The binder covers a largely hydrophobic surface on a carboxypeptidase-like regulatory domain-containing protein from Flavobacteriaceae, where loops rich in phenylalanine lie beside a few strands. It is a 63-residue minibinder with three helices. Nothing here was measured in an experiment: the structures and the effects on binding are all computational predictions.

Target sequence: MTTGILIGLISCSKKIYSCGLEPVLNIVSIDSEILNLKRIGIADTTLASISGKIYAKSINEKDTLTDNFAFTNIWVRDLKTDSLIGTTSDSKGEFQFTMPASEYDLQVQFIGFNNLKVKNVKVGTGEIISFSAILGQGDGTTEYKWNQVEFYNNTNK

Starting binder sequence: QKEELGELTEEEKEFLRNIDHDELKKDYEEKMKEKLKKNGNPESAIFTEDEHKEIVRKRFRKQ

Folding the sequences together gives this model.
Amino acid sequence: MTTGILIGLISCSKKIYSCGLEPVLNIVSIDSEILNLKRIGIADTTLASISGKIYAKSINEKDTLTDNFAFTNIWVRDLKTDSLIGTTSDSKGEFQFTMPASEYDLQVQFIGFNNLKVKNVKVGTGEIISFSAILGQGDGTTEYKWNQVEFYNNTNK
Amino acid sequence: QKEELGELTEEEKEFLRNIDHDELKKDYEEKMKEKLKKNGNPESAIFTEDEHKEIVRKRFRKQ
């Protein structure tokens, strides 16, 4: 009696259906990625600068790079002072701002996209930094460490 | 510190996936004008999480 009912009710329950043989609409996340992050020069100034461009990829058009991705936040958090410095991308997806020499966590964000986080970015006096990225659609975080990125992009010093 | 709004619903996320970004851009431009007019503070040039959600939800409710 009880066993028969359980068989009827559970026969479908976990094993087969959780195989993700369904459906159809899998929620897919596209990781955000760094296109470049490198020091391209040093100015005779106290403040460093960072500039570049933000792009996006959407789940529904994952093979299509959206250019000119406006109004993304690009900001750094000073790891010593906890100060926040940043801006938003403009109508061309471009941004530029300046910051004192320090060590920072860098973040790029737009709602509905995976936050891109680059930890422990070391910024020296007067450094000119180029940074461009692709935000991938999702609701999580894509995280990198500076030494990982700097190692690939650092051609000076 | 504003109280954080709840996460977007799956319907709101789907709307965001399919909306023309140029449509949202207009809403963001209007919001930026308000922020700068009211505050004038360059450090407020970024949008908070709640501001993002508010803009998306407002557009979603109008469809």

Binder helix 2 lies across target F69, A70, F71 and F110, while the loop after it reaches the strands around target N73 and T88. The N-terminal loop and helices 1 and 3 gather around target I111. Each mutant is built on and compared with the current lead, initially the starting design. All mutations are in the binder.

H21F, in helix 2, leaves predicted binding about unchanged. The histidine touches target F69 and F110 and hydrogen-bonds to the A70 backbone. Phenylalanine cannot form that bond and keeps only the F110 contact, and binder K25 also loses touch with A70. These interactions appear dispensable, or are offset by the more hydrophobic ring. The lead stays as it is.

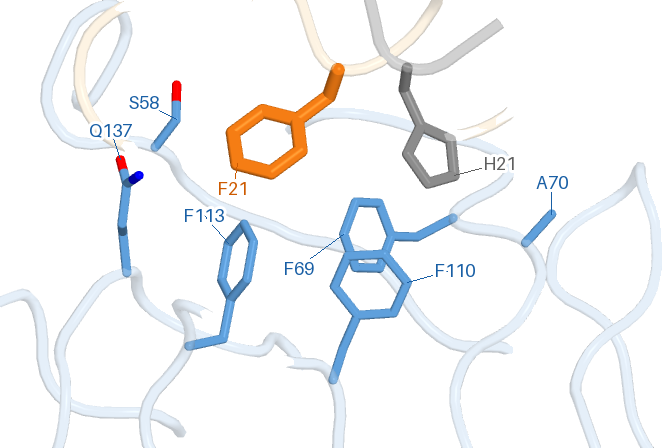
H21F near target F69, A70, F110 and F113, with the old side chain in gray, the new one in orange and target residues in blue. Each close-up shows one of several predicted models, with close polar atoms joined by dashes; the text follows the consensus of the predictions, so the two can differ.

With L8Q, in the N-terminal loop, predicted binding is weaker. The leucine rests against target I111, whereas the glutamine mutant cannot be placed reliably on the target. A polar amide is probably a poor partner for that aliphatic side chain.

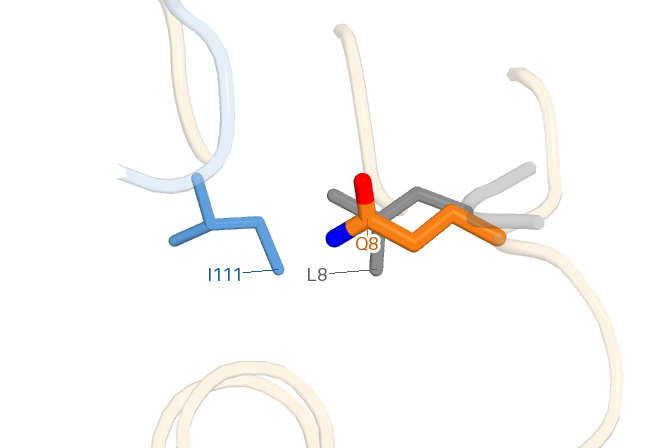
L8Q beside target I111.

Y28F, in helix 2, is predicted to stabilize the complex. Both rings contact target F71 and F110, so removing the hydroxyl may simply suit these nonpolar surroundings. Elsewhere, binder H52 gains a hydrogen bond to the target I111 backbone and I46 reaches T88, while H21 gives up its A70 bond and F110 contact. This mutant becomes the current lead.

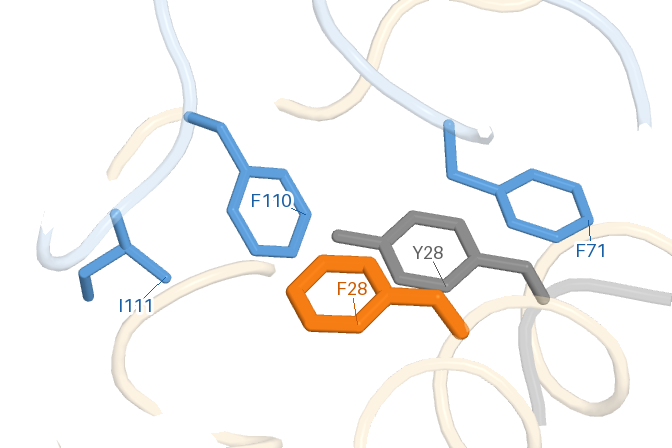
Y28F with target F71, F110 and I111.

L16V, in helix 1, ranks lower. Leucine sits against target I111 and G112, but the shorter valine only grazes them and Q137. Binder R17 and H21 pick up contacts with target Q137 and F110, respectively, which apparently do not make up for the lost reach.

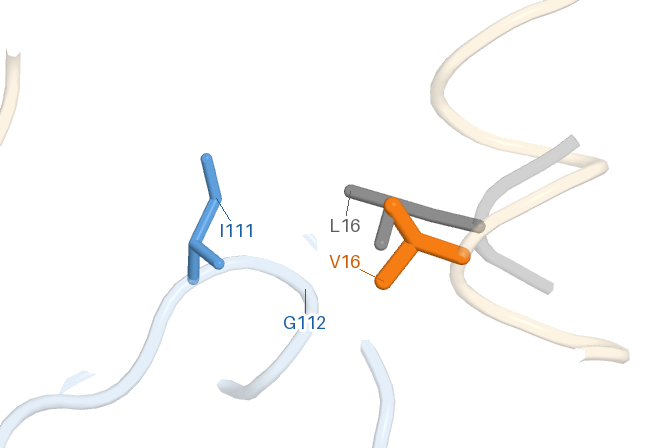
L16V next to target I111 and G112.

For L8F/L24V, predicted binding is much weaker. In the lead, L8 meets target I111 and L24, in helix 2, meets F110. The mutant has no dependable bound model. Crowding at position 8 or a gap at 24 could contribute, but this pair does not separate them.

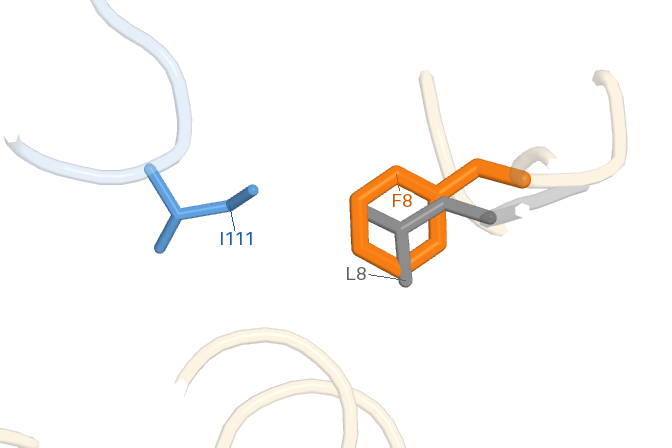
L8F alongside target I111.

R17K/S44V is predicted to destabilize the complex. The backbone hydrogen bond between R17, in helix 1, and target Q137 is lost, and the lysine only brushes N60 and Q137. In the loop after helix 2, S44 has no lasting target contact and valine just skims G86. The lost bond may matter, though neither mutation is isolated.

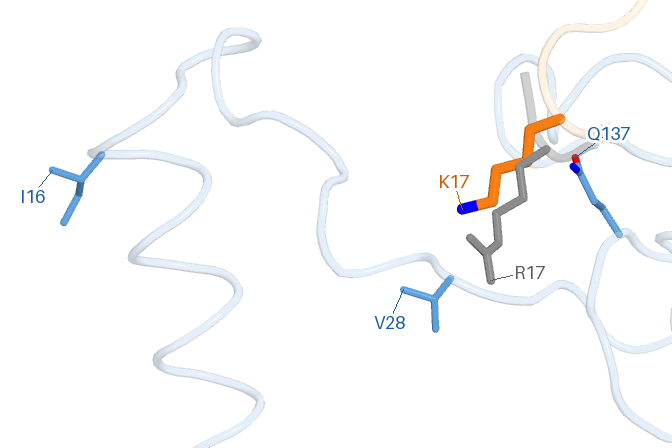
R17K with target I16, V28 and Q137.

F28H/I46N ranks far lower. F28 lies against target F71 and F110, and loop residue I46 against N73, T87 and T88. Both replacements put polar groups into places filled by hydrophobic ones, a plausible reason why the mutant finds no reliable binding position.

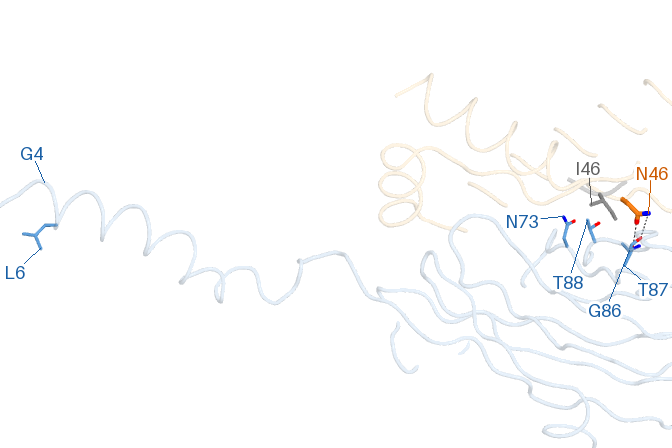
I46N among target residues including N73, G86, T87 and T88.

Predicted binding is also sharply reduced by K25W/F47N. K25, in helix 2, contacts target F69 and A70. Loop residue F47 covers F71 and T88 and makes a backbone hydrogen bond to N73. The mutant's placement is uncertain, so either the bulk of tryptophan or the loss of the phenyl ring could be responsible.

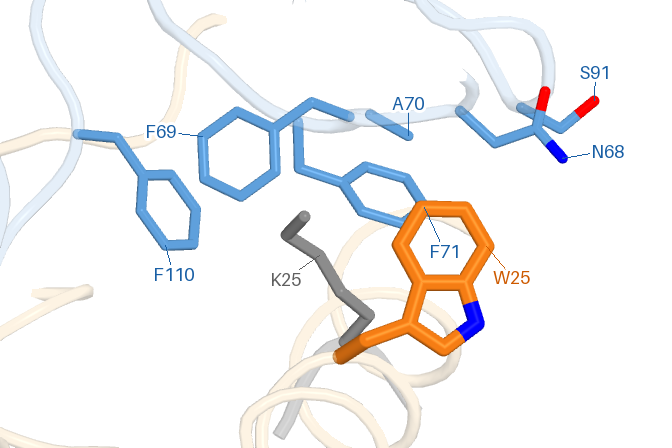
K25W near target F69, A70, F71 and F110.

H52Q, in helix 3, gives stronger predicted binding. Histidine touches target F110 and I111 and hydrogen-bonds to the I111 backbone. Glutamine gives up F110 but keeps its interactions with I111 and adds a hydrogen bond to Q109. Its flexible amide, both donor and acceptor, seems well matched to this polar edge of the patch. The current lead now carries Y28F/H52Q.

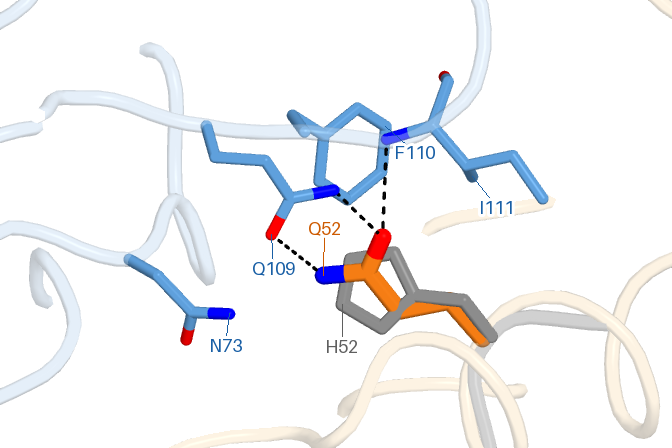
H52Q with target N73, Q109, F110 and I111.

F47L reduces predicted binding. The backbone hydrogen bond to target N73 survives, but leucine does not reproduce the ring's contact with F71. Binder K25 also loses a hydrogen bond to the A70 backbone, while E49 comes into contact with target Q109. Hydrophobicity alone seems insufficient here, and the size or flat face of the ring probably matters.

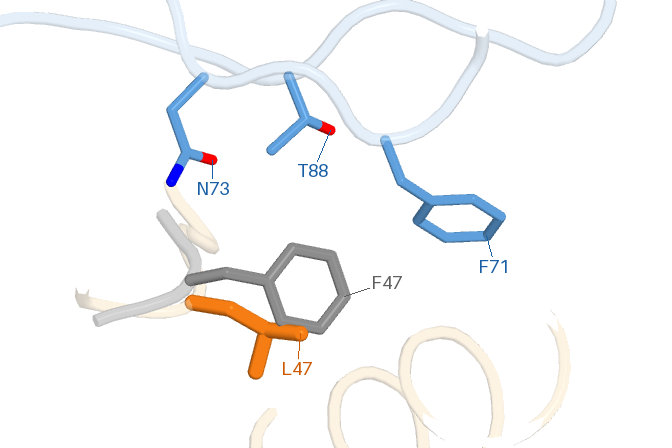
F47L beside target F71, N73 and T88.

E29D, in helix 2, ranks below the current lead. Both acids touch target F71, so the contacts do not explain the difference. Aspartate's lower helix propensity is one possible cause.

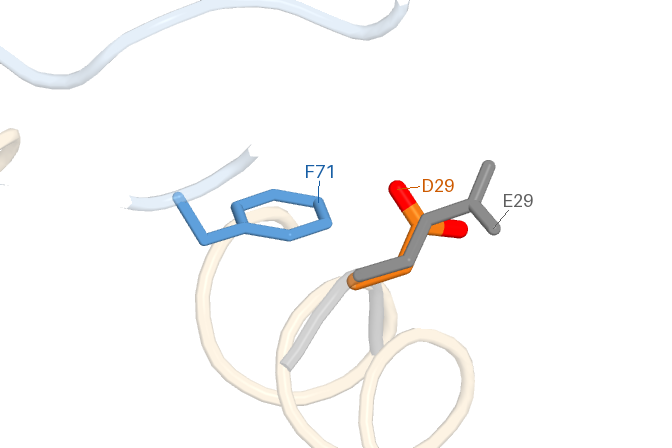
E29D next to target F71.

K25A/F28I is predicted to destabilize the complex greatly. In this lead, K25 runs along target F69, A70, F71 and F110 and hydrogen-bonds to the A70 backbone, while F28 meets F71 and F110. No trustworthy bound arrangement emerges for the mutant. Shortening one side chain and removing the other's ring probably strips too much cover from the target's phenylalanines.

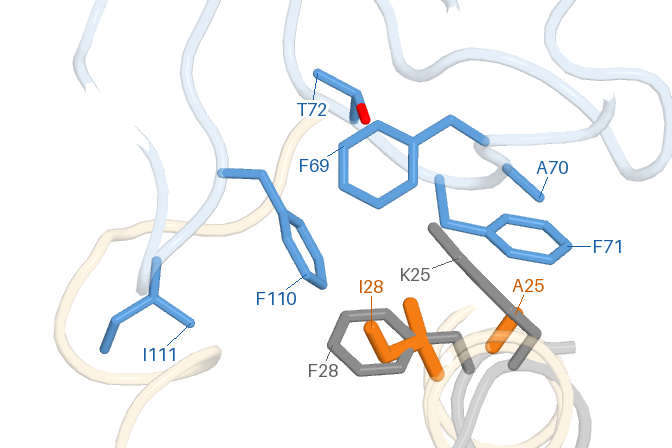
K25A/F28I facing target F69, A70, F71 and F110.

On its own, L24V weakens predicted binding. Leucine makes only a light contact with target F110 in this lead, and valine makes no persistent one. That small loss may count, but a β-branched residue could also support helix 2 less well. This mutation may therefore account for part of the L8F/L24V result, although the lead has changed since.

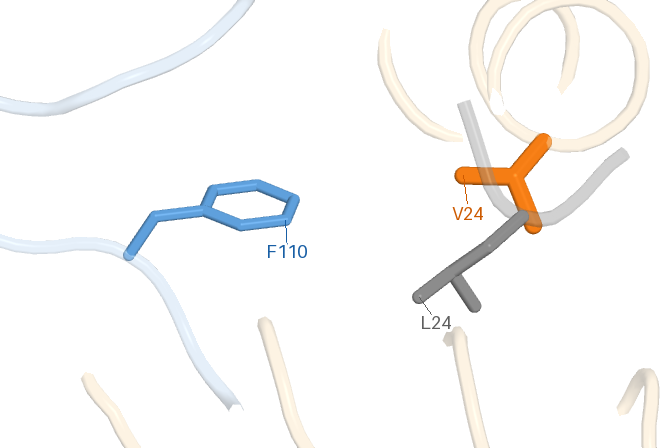
L24V near target F110.

K25E/E43V makes little difference to predicted binding. Glutamate still touches target A70 and F71, but loses F69, F110 and the A70 hydrogen bond. Loop position 43 goes from glancing contact with G86 and T87 to no sustained contact, and binder H21 shifts from target F113 to F110. A positive charge at 25 appears unnecessary, unless E43V masks a cost. Neither mutation is carried forward.

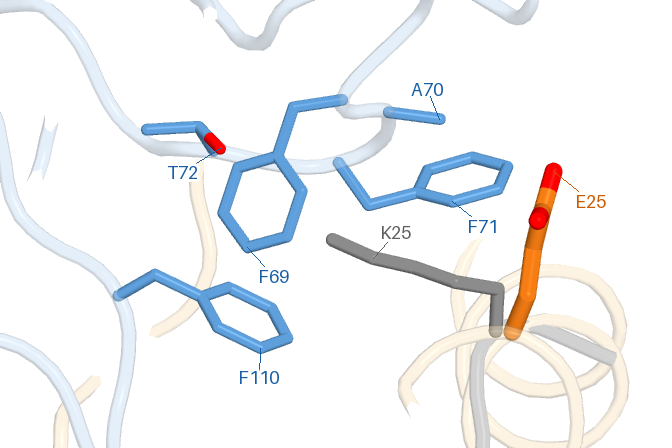
K25E with target F69, A70, F71 and F110.

With K25R/F28Y, predicted binding is greatly reduced. Arginine keeps contact with target A70 and F71, loses F69 and F110, and hydrogen-bonds to the backbone of N68 instead of A70. Tyrosine meets F71 and F110 as phenylalanine does. Restoring the hydroxyl reverses an earlier predicted gain and probably contributes, but the arginine's share is unknown.

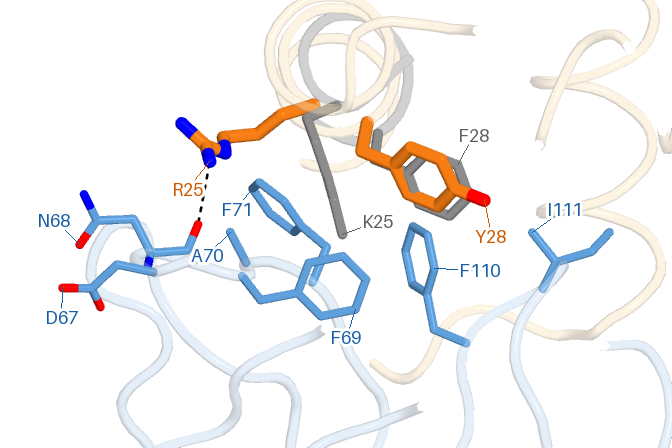
K25R/F28Y near target N68, F69, A70, F71 and F110.

A45L/I46L, in the loop after helix 2, improves predicted binding. Position 45 only grazes target T88 before and after. L46 keeps the isoleucine's contacts with N73, G86 and T87 but loses W75. The contacts offer no clear explanation, and neither mutation can be credited alone, though the leucines may help the loop settle against the strands. This mutant becomes the current lead.

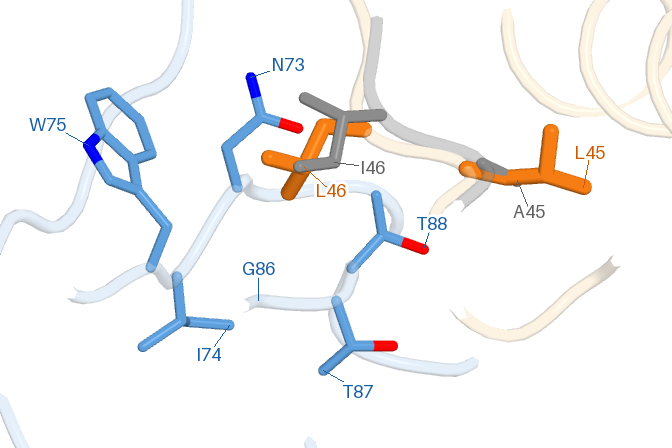
A45L/I46L near target N73, W75, G86, T87 and T88, with the old binder superimposed on the new pose.

The best design overall carries Y28F/A45L/I46L/H52Q. It ranks far higher than the starting design, and its interface is predicted with confidence.

Final binder sequence: QKEELGELTEEEKEFLRNIDHDELKKDFEEKMKEKLKKNGNPESLLFTEDEQKEIVRKRFRKQ

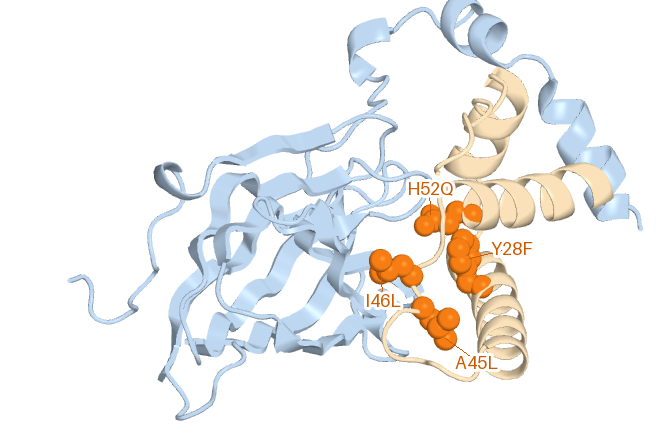
The whole final complex, with the target in pale blue, the binder in pale orange and the side chains that differ from the start as orange spheres.

Against this target, the predictions favor close hydrophobic cover of F71, F110 and I111. On the binder, that means phenylalanine rather than tyrosine at 28, phenylalanine rather than leucine at 47, and leucine at 8, 16 and 24. Binder M32 adds to the cover of target F71, and K53 and V56 to that of I111, though these positions are untested. Against the strands, the favored loop has leucines at both 45 and 46.

Polar groups are favored at the edges, above all glutamine at binder position 52, where it can bond to target Q109 and the I111 backbone. The best model also retains the untested salt bridge from binder K13 to target D139, and backbone hydrogen bonds from binder R17 and F47 to target Q137 and N73. Position 29 prefers glutamate to aspartate. Position 21 accepts histidine or phenylalanine, and 25 accepts lysine or, alongside E43V, glutamate.

The predictions argue against shortening the leucines at 16 and 24 to valine and against putting glutamine at 8. Polar residues at 28, 46 and 47 are also best avoided, although the evidence on histidine and asparagine there comes only from double mutants.